Q: The target is a transglycosylase SLT domain-containing protein from Paracidovorax wautersii, with this sequence: MVTQNALSADADQCIAAAAQYHRVNAEVLRSILNIESGFKPGTVSKNTDQSIDVGMGGTNSIHFPELAKFGITPQHLLAPCNSIFTTAWLLGRAVRRHGESWYGYAAFHSTTPYFNSRYQILIHNDLVRRGRKNGTLISVPPLKAP

The starting antibody Fv, numbered sequentially along each chain, is: VH: DVQLQESGPSLVKPSQTLSLTCSVTGDSITDESWSWIRKFPGNRLEYMGYVKDDEDILYNPSLKSRISITRDTSKNQYYLDLNSVTTEDTATYYCANYDGNYWGQGTLVTVSA VL: DIVLTQSPATLSVTPGNSVSLSCRASQSVIILLHWYQQKSHESPRLLIKFADSLMSGIPSRFSGSGSGTDFTLSINSVETEDFGMYFCQQTHGFPTTFGGGTKLEIK

Predicted structure:
């Protein structure tokens, strides 16, 4: 399931296309992109664990060997649509493995209960801020050392 | 501490299969990608490929028809098989994790009649 | 394949002086460029990851810089233990590739 050279388009069009193609919830995908980079294309961030995140979806370098099998390089992830499609693919895998649920959505980020629950709150708060979910903002638990 | 050690023959005849084992201690091999790299005479390094699991294997295209990398999680080992070797396959062979933090000591394999 | 060209091939230096080693990629690798040291009869040792991130336990006299296609490894005040081979590696494209190396030797 290799995504190649998503159409160069407005980010909203890419989100809709990627969500349809990978059969994931478009609003959750949008929330993940906002949480990971604030929709900033071309992001390159170093992590303390000797890894690097690339692109709007914050694709971690642990995935780069697998993406190479499909001809997708980190350079491709600097383009917004390619990053969005890759993020949708990873979200789809998480949902397929862990169920279509809040846990499953947050399994995109972590399957460790503490970090998964924290990421669920991040998604919830983003949806509430954007008017896509009724509710109040929930206090985000502090990030603990792993 | 994670440690890697290569083992196998030091001499292989042309047309035979070169088979090497990497034994990993100090951590499980199940969640990381494990590589084979070789260094030719003259200091040229070549990445051969990696294995992570049965579905996540990638080989250098220059070796694709001759190379196989497999693993055995119960022994915490992974393996290199290189078919139909020639004298040009003479090199020091290293096992290493994909990220490059852990390397074995290397084993010289000579291909000679 | 992405070709990494290291220069010079050999660099002679008196201990205490500073040196810079060059690695040039045939296409952009962003910052997915790593530096290794290999001394005689040893396995490679990772010094710097992602262009400029110094690995734990590596002396601070080592530093890296660059992005895209041009990268530099710098050694301030070279010590006798620093002599050996230095390789760059890119992990942007597959296969991951190495440069041809720079031999750092005593002048």
């Amino acid at each position: 399931m290799v995504t190649q050279n998503a159409l160069s388009a407005d980010a909203d069009q890419c989100i809709a296309a990627a969500a349809q193609y990978h059969r994931v919830n478009a609003e959750v995908l949008r929330s993940i992109l906002n949480i990971e980079s604030g929709f900033k294309p071309g992001t390159v961030s170093k992590n303390t664990d000797q890894s690097i995140d690339v692109g709007m979806g914050g694709t971690n370098s642990i995935h780069f060997p697998e993406l190479a099998k499909f001809g997708i390089t980190p350079q491709h992830l600097l383009a917004p649509c390619n990053s969005i499609f890759t993020t949708a693919w990873l979200l789809g895998r998480a949902v397929r493995r862990h169920g279509e649920s809040w846990y499953g959505y947050a399994a995109f980020h972590s399957t460790t209960p503490y970090f998964n629950s924290r990421y669920q709150i991040l998604i919830h708060n983003d949806l509430v801020r954007r008017g896509r979910k009724n509710g109040t903002l929930i206090s985000v638990p502090p990030l603990k050392a792993p | 501490d994670v440690q890697l050690q290569e083992s196998g023959p030091s001499l292989v005849k042309p047309s035979q299969t070169l088979s090497l084992t990497c034994s990993v201690t100090g951590d499980s091999i199940t969640d990381e990608s494990w590589s084979w790299i070789r260094k030719f005479p003259g200091n040229r390094l070549e990445y051969m490929g990696y294995v992570k699991d049965d579905e996540d294997i990638l080989y250098n295209p220059s070796l694709k028809s001759r190379i196989s990398i497999t693993r055995d999680t119960s022994k915490n080992q992974y393996y290199l098989d290189l078919n139909s070797v020639t004298t040009e396959d003479t090199a020091t062979y290293y096992c290493a994790n994909y990220d490059g933090n852990y390397w074995g000591q290397g084993t010289l394999v000579t291909v000679s009649a | 394949d992405i070709v990494l060209t290291q220069s010079p091939a050999t660099l002679s230096v008196t201990p205490g002086n500073s040196v810079s080693l060059s690695c040039r990629a045939s296409q952009s690798v962003i910052i997915l460029l790593h530096w290794y040291q290999q001394k005689s009869h040893e396995s490679p040792r990772l010094l710097i990851k992602f262009a400029d991130s110094l690995m734990s336990g590596i002396p601070s006299r080592f530093s890296g810089s660059g992005s895209g296609t041009d990268f530099t490894l710098s050694i301030n005040s070279v010590e006798t233990e620093d002599f050996g081979m230095y390789f760059c590696q890119q992990t942007h494209g597959f296969p991951t590739t190495f440069g041809g190396g720079t031999k750092l030797e005593i002048k």

A: All structures and outcomes here are computed predictions, and none is a laboratory measurement.

Q: What does VH Y98->F do, in CDR-H3?

A: The predicted effect is negative. VH Y98 rests against target P65, whereas the phenylalanine variant has no reliable modelled placement. Only a hydroxyl is removed, which suggests that it matters, though the contacts do not show why. The starting design remains the reference, meaning the best design so far.

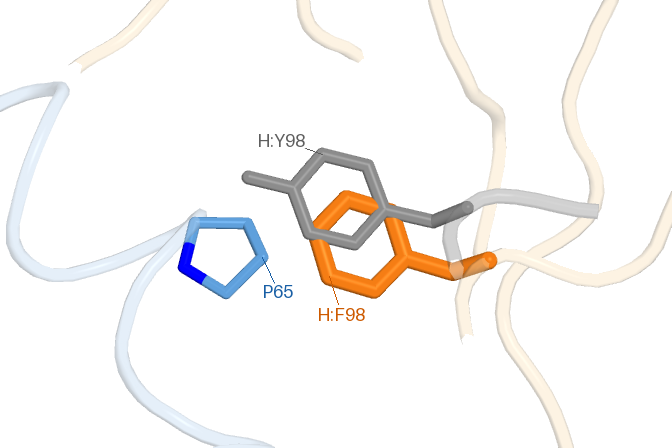
VH Y98->F beside target P65, with the old side chain gray, the new one orange and the target's residues blue. Dashes in these pictures mark polar contacts in a single prediction; a bond that most other predictions lack is treated as absent in the text.

Q: What about VL H92->E, in CDR-L3?

A: The modelled interface improves greatly. The histidine lies against target T73, P74 and Q75 and hydrogen-bonds to the Q75 backbone. Glutamate keeps both interactions with Q75 and, although it leaves P74, adds a hydrogen bond to T73. A carboxylate is a good acceptor for a threonine hydroxyl, which may explain the gain.

Elsewhere, VH L58 reaches target A68 and VL I30 reaches target Q75, while VL M55 loses target Q50. This variant becomes the reference.

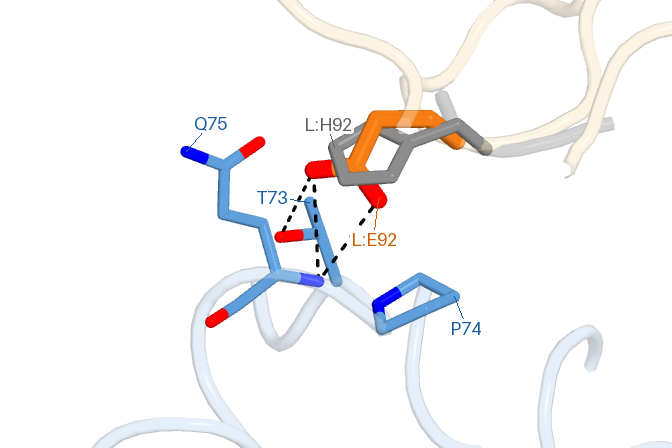
VL H92->E with target T73, P74 and Q75.

Q: How do VH S33->Y, VH D54->E and VL S53->D fare together?

A: Their predicted effect is positive. VH position 33, in CDR-H1, has no steady contact as serine, but tyrosine reaches target P65, and aromatic rings sit well against proline. In CDR-L2, VL D53 replaces the serine's hydrogen bond to target K46 with a salt bridge and close packing. VH position 54 makes no lasting contact in either form.

Target Q50 also gains a backbone hydrogen bond with VL L54 and touches VL M55 again. No single edit can take the credit, and all three enter the reference.

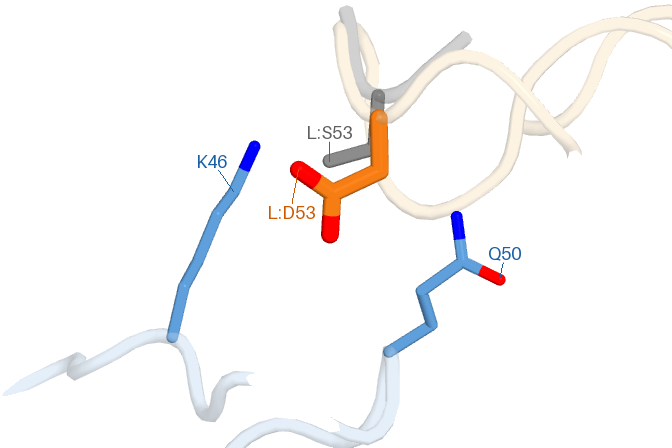
VL S53->D with target K46 and Q50.

Q: What happens with VL V29->I, in CDR-L1?

A: The predicted effect is neutral. Neither residue engages the target steadily, so the extra carbon probably has little to contribute. The reference keeps valine.

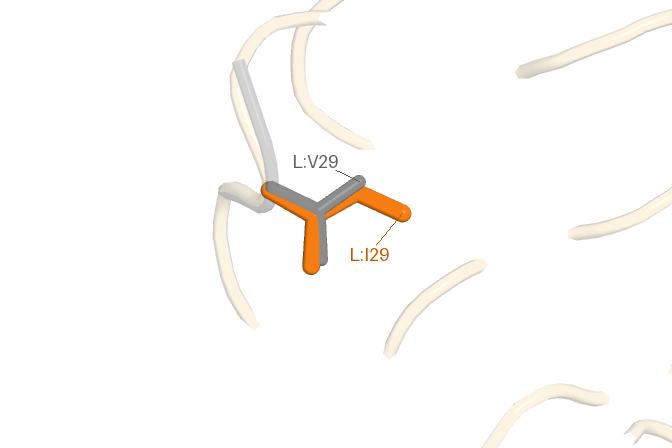
VL V29->I, with no target residue near enough to draw.

Q: And VL M55->K, in CDR-L2?

A: The modelled interface is about as good as before. Methionine leans on target Q50, while lysine only grazes it and VL F50 picks up a contact there. That may compensate, or the methionine contact may simply count for little. The edit is not carried forward.

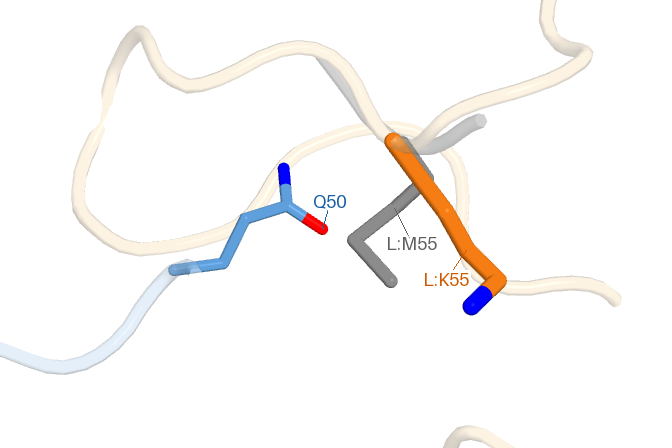
VL M55->K beside target Q50.

Q: What comes of combining VH Y33->A, VL M55->Q and VL E92->S?

A: The modelled interface deteriorates sharply, and the antibody can no longer be placed with confidence. In the reference, VH Y33 covers target P65, VL M55 meets target Q50, and VL E92 hydrogen-bonds to target T73 and Q75. Alanine and serine are plausibly too short for those jobs, but their effects cannot be separated from each other or from the glutamine's. The reference stands.

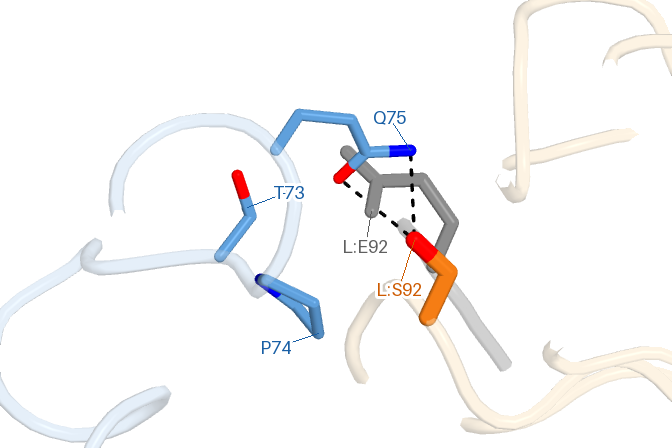
VL E92->S with target T73, P74 and Q75.

Q: What does VL L32->M do, in CDR-L1?

A: It leaves the modelled interface roughly level. Leucine sits in a hydrophobic patch formed by target I52, F64 and P74. Methionine keeps the latter two, and target Q75 gains hydrogen bonds with VL S28 and VL E92. A flexible nonpolar side chain of similar size seems acceptable here, but leucine stays.

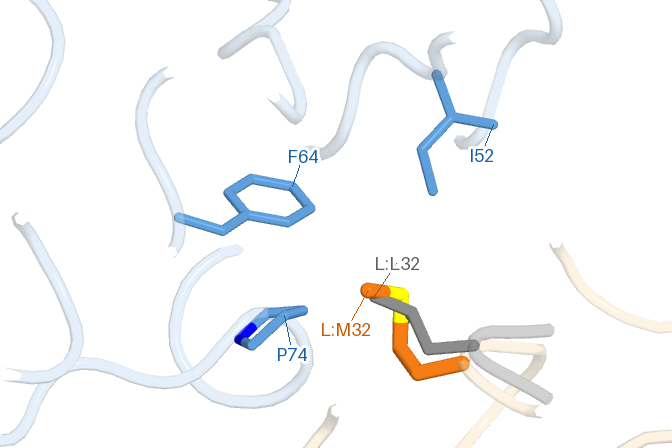
VL L32->M with target I52, F64 and P74.

Q: What about VL I30->T, VL L54->P and VL F94->Y together?

A: The predicted effect is strongly negative. VL I30 spans target P74, Q75 and L78, whereas threonine touches only Q75. VL P54 retains the backbone hydrogen bond to target Q50, and VL Y94 settles against target A68, which phenylalanine only brushes.

Losing the hydrophobic contacts at VL position 30 is a plausible cause, though proline could also strain CDR-L2 and no edit is isolated. None is kept.

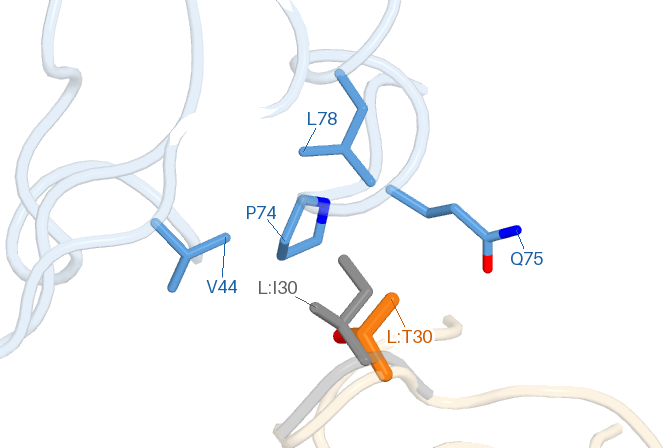
VL I30->T with target V44, P74, Q75 and L78.

Q: How does the variant with VH D99->Q, VL D53->S and VL E92->H do?

A: Here the modelled interface deteriorates greatly. VL S53 gives up the salt bridge to target K46 and only skims K46 and Q50, while VL L54 loses its backbone hydrogen bond to target Q50. VL H92 resumes its original contacts, without the hydrogen bond to target T73. VH position 99 has no steady contact either way.

Both VL edits restore starting residues, so the result fits the idea that the two carboxylates help, although the VH edit may contribute. The reference is unchanged.

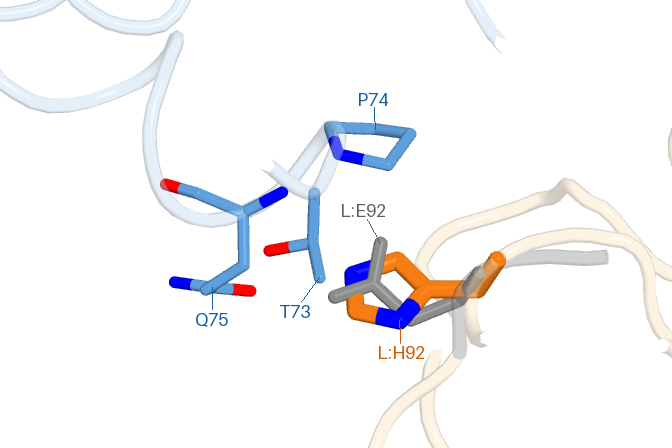
VL E92->H with target T73, P74 and Q75.

Q: What is the effect of VL S28->F, in CDR-L1?

A: The predicted effect is negligible. Serine hardly reaches target Q75, while phenylalanine lies against it, and VL F50 gains a contact with target Q50. A ring against a polar glutamine may offer little hydrophobic reward. Serine is retained.

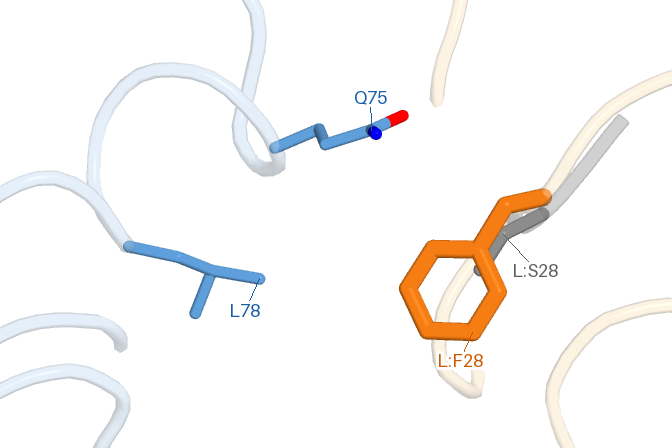
VL S28->F with target Q75 and L78.

Q: And VH D56->N, in CDR-H2?

A: The modelled interface improves. Aspartate lies against target K69 and forms a salt bridge with it, but also sits near the negatively charged target E66. Asparagine, similar in shape but neutral, holds K69 through a hydrogen bond alone. Relief of the repulsion apparently outweighs the lost salt bridge, and this variant becomes the reference.

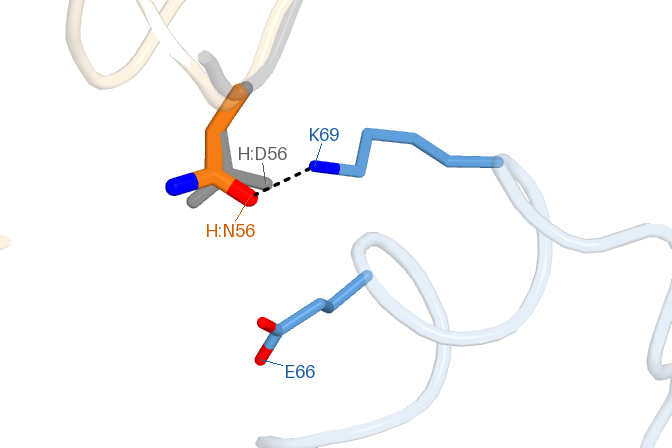
VH D56->N with target E66 and K69.

Q: What does VL L32->F do?

A: Its predicted effect is negative. Phenylalanine keeps leucine's contacts with target I52, F64 and P74 and adds target V54, while VL F94 meets target A68. However, VL I30 loses target P74. The rigid, bulkier ring may displace its neighbour, a cost that the added contacts would not repay. The reference keeps leucine.

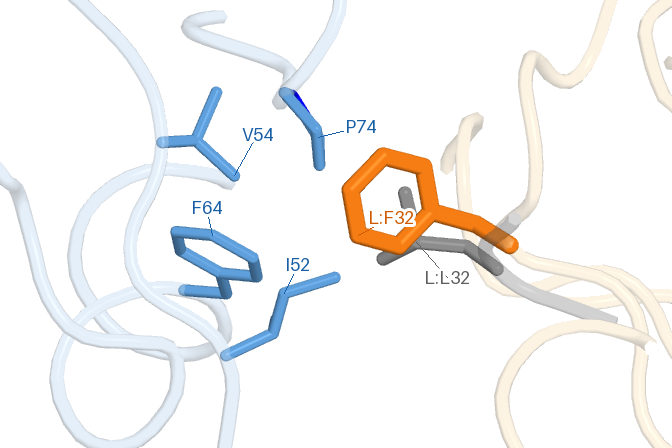
VL L32->F with target I52, V54, F64 and P74.

Q: What about VH Y98->K?

A: The modelled interface deteriorates. Lysine still touches target P65, as tyrosine does, so the contacts alone do not explain the drop. Since phenylalanine also fares worse, this position may need both the ring and its hydroxyl. Tyrosine stays.

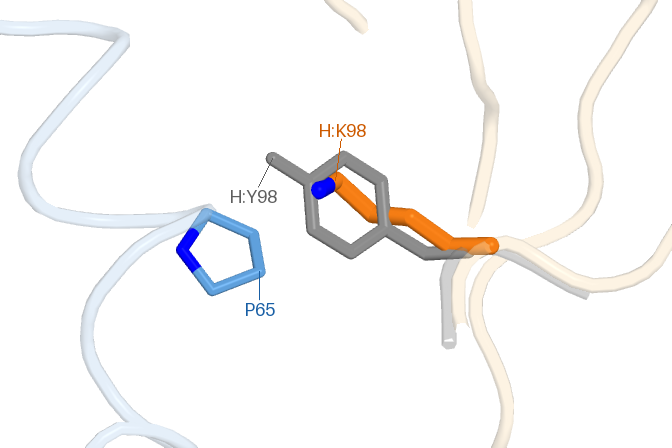
VH Y98->K beside target P65.

Q: How do VH N56->D, VL F50->Q and VL E92->Y fare together?

A: The predicted effect is heavily negative, with no trustworthy arrangement of the complex. In the reference, VH N56 hydrogen-bonds to target K69, VL F50 lies over target S51 and I52 with a backbone hydrogen bond to K46, and VL E92 engages target T73 and Q75.

The edits restore a charge that seems unfavorable, remove an aromatic surface and replace a carboxylate with a bulky ring. Any of these could contribute, and none is carried forward.

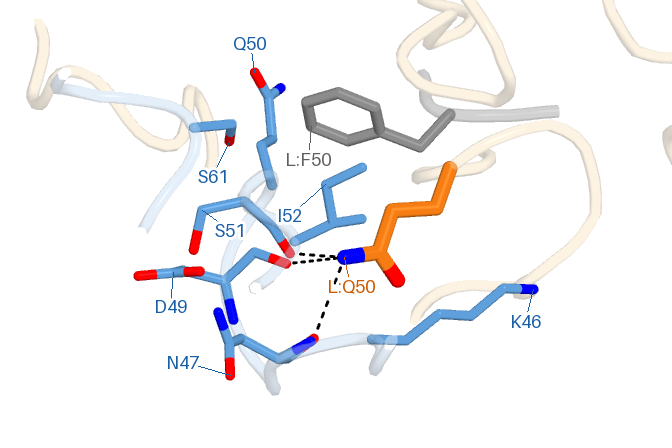
VL F50->Q with nearby target residues, including K46, S51 and I52.

Q: What happens with VL F94->H, in CDR-L3?

A: The modelled interface holds about steady. Phenylalanine makes only glancing contact with target A68, and histidine has no stable partner. VH Y33 gains target E66, while VH L58 loses target K69. VL position 94 appears peripheral, and the reference keeps phenylalanine.

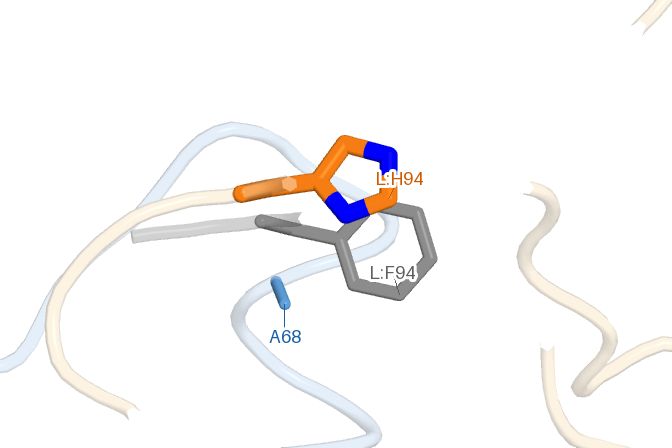
VL F94->H beside target A68.

Q: And VL L32->G?

A: The predicted effect is negative. Without a side chain, this position loses target I52, F64 and P74, and a new contact between VL F50 and target S61 evidently does not make up for them. Taken with methionine and phenylalanine, this suggests that the patch suits a medium-sized nonpolar residue. Leucine remains.

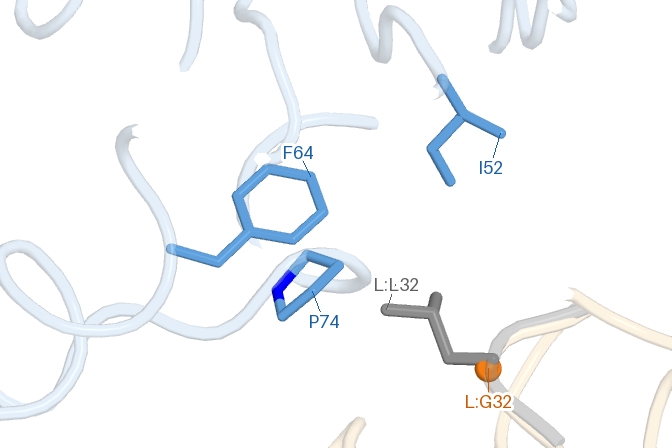
VL L32->G with target I52, F64 and P74.

Q: Which design is best overall?

A: It is the reference carrying VH S33->Y, VH D54->E, VH D56->N, VL S53->D and VL H92->E. Its interface is modelled with confidence and is predicted to be much better than the starting one.

Its sequence is: VH: DVQLQESGPSLVKPSQTLSLTCSVTGDSITDEYWSWIRKFPGNRLEYMGYVKDEENILYNPSLKSRISITRDTSKNQYYLDLNSVTTEDTATYYCANYDGNYWGQGTLVTVSA VL: DIVLTQSPATLSVTPGNSVSLSCRASQSVIILLHWYQQKSHESPRLLIKFADDLMSGIPSRFSGSGSGTDFTLSINSVETEDFGMYFCQQTEGFPTTFGGGTKLEIK

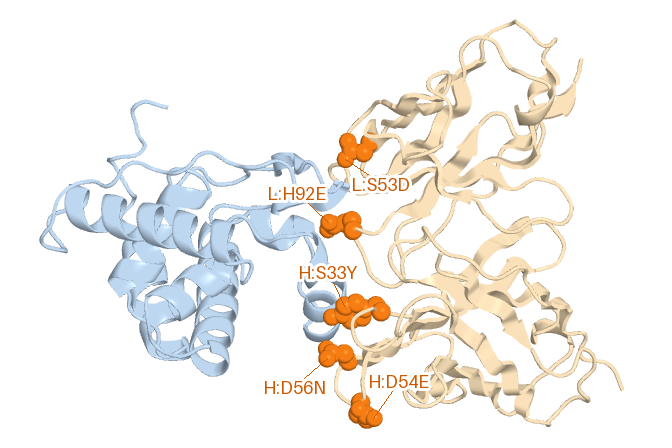
The final complex, with the target pale blue, the binder pale orange and the side chains that differ from the start as orange spheres.

Q: What does this target want from a binder?

A: The predictions favor tyrosines around target P65, supplied by VH Y33, Y50 and Y98, with the most direct evidence for VH Y98. They favor a medium-sized hydrophobic side chain at VL position 32, against target I52, F64 and P74. VL I30 and F50 extend that nonpolar surface, though they change only in combined variants.

Among polar contacts, the clearest preference is for VL E92, hydrogen-bonding to target T73 and the Q75 backbone. Target K46 appears to suit acidic partners, VL D52 and D53, although neither is tested alone. Near target K69, neutral VH N56 is favored, probably because target E66 is so close.

The predictions argue against aspartate at VH position 56, phenylalanine or lysine at VH position 98, and either glycine or phenylalanine at VL position 32. The single edits at VL positions 28, 29, 55 and 94 make little difference, even where they add a contact.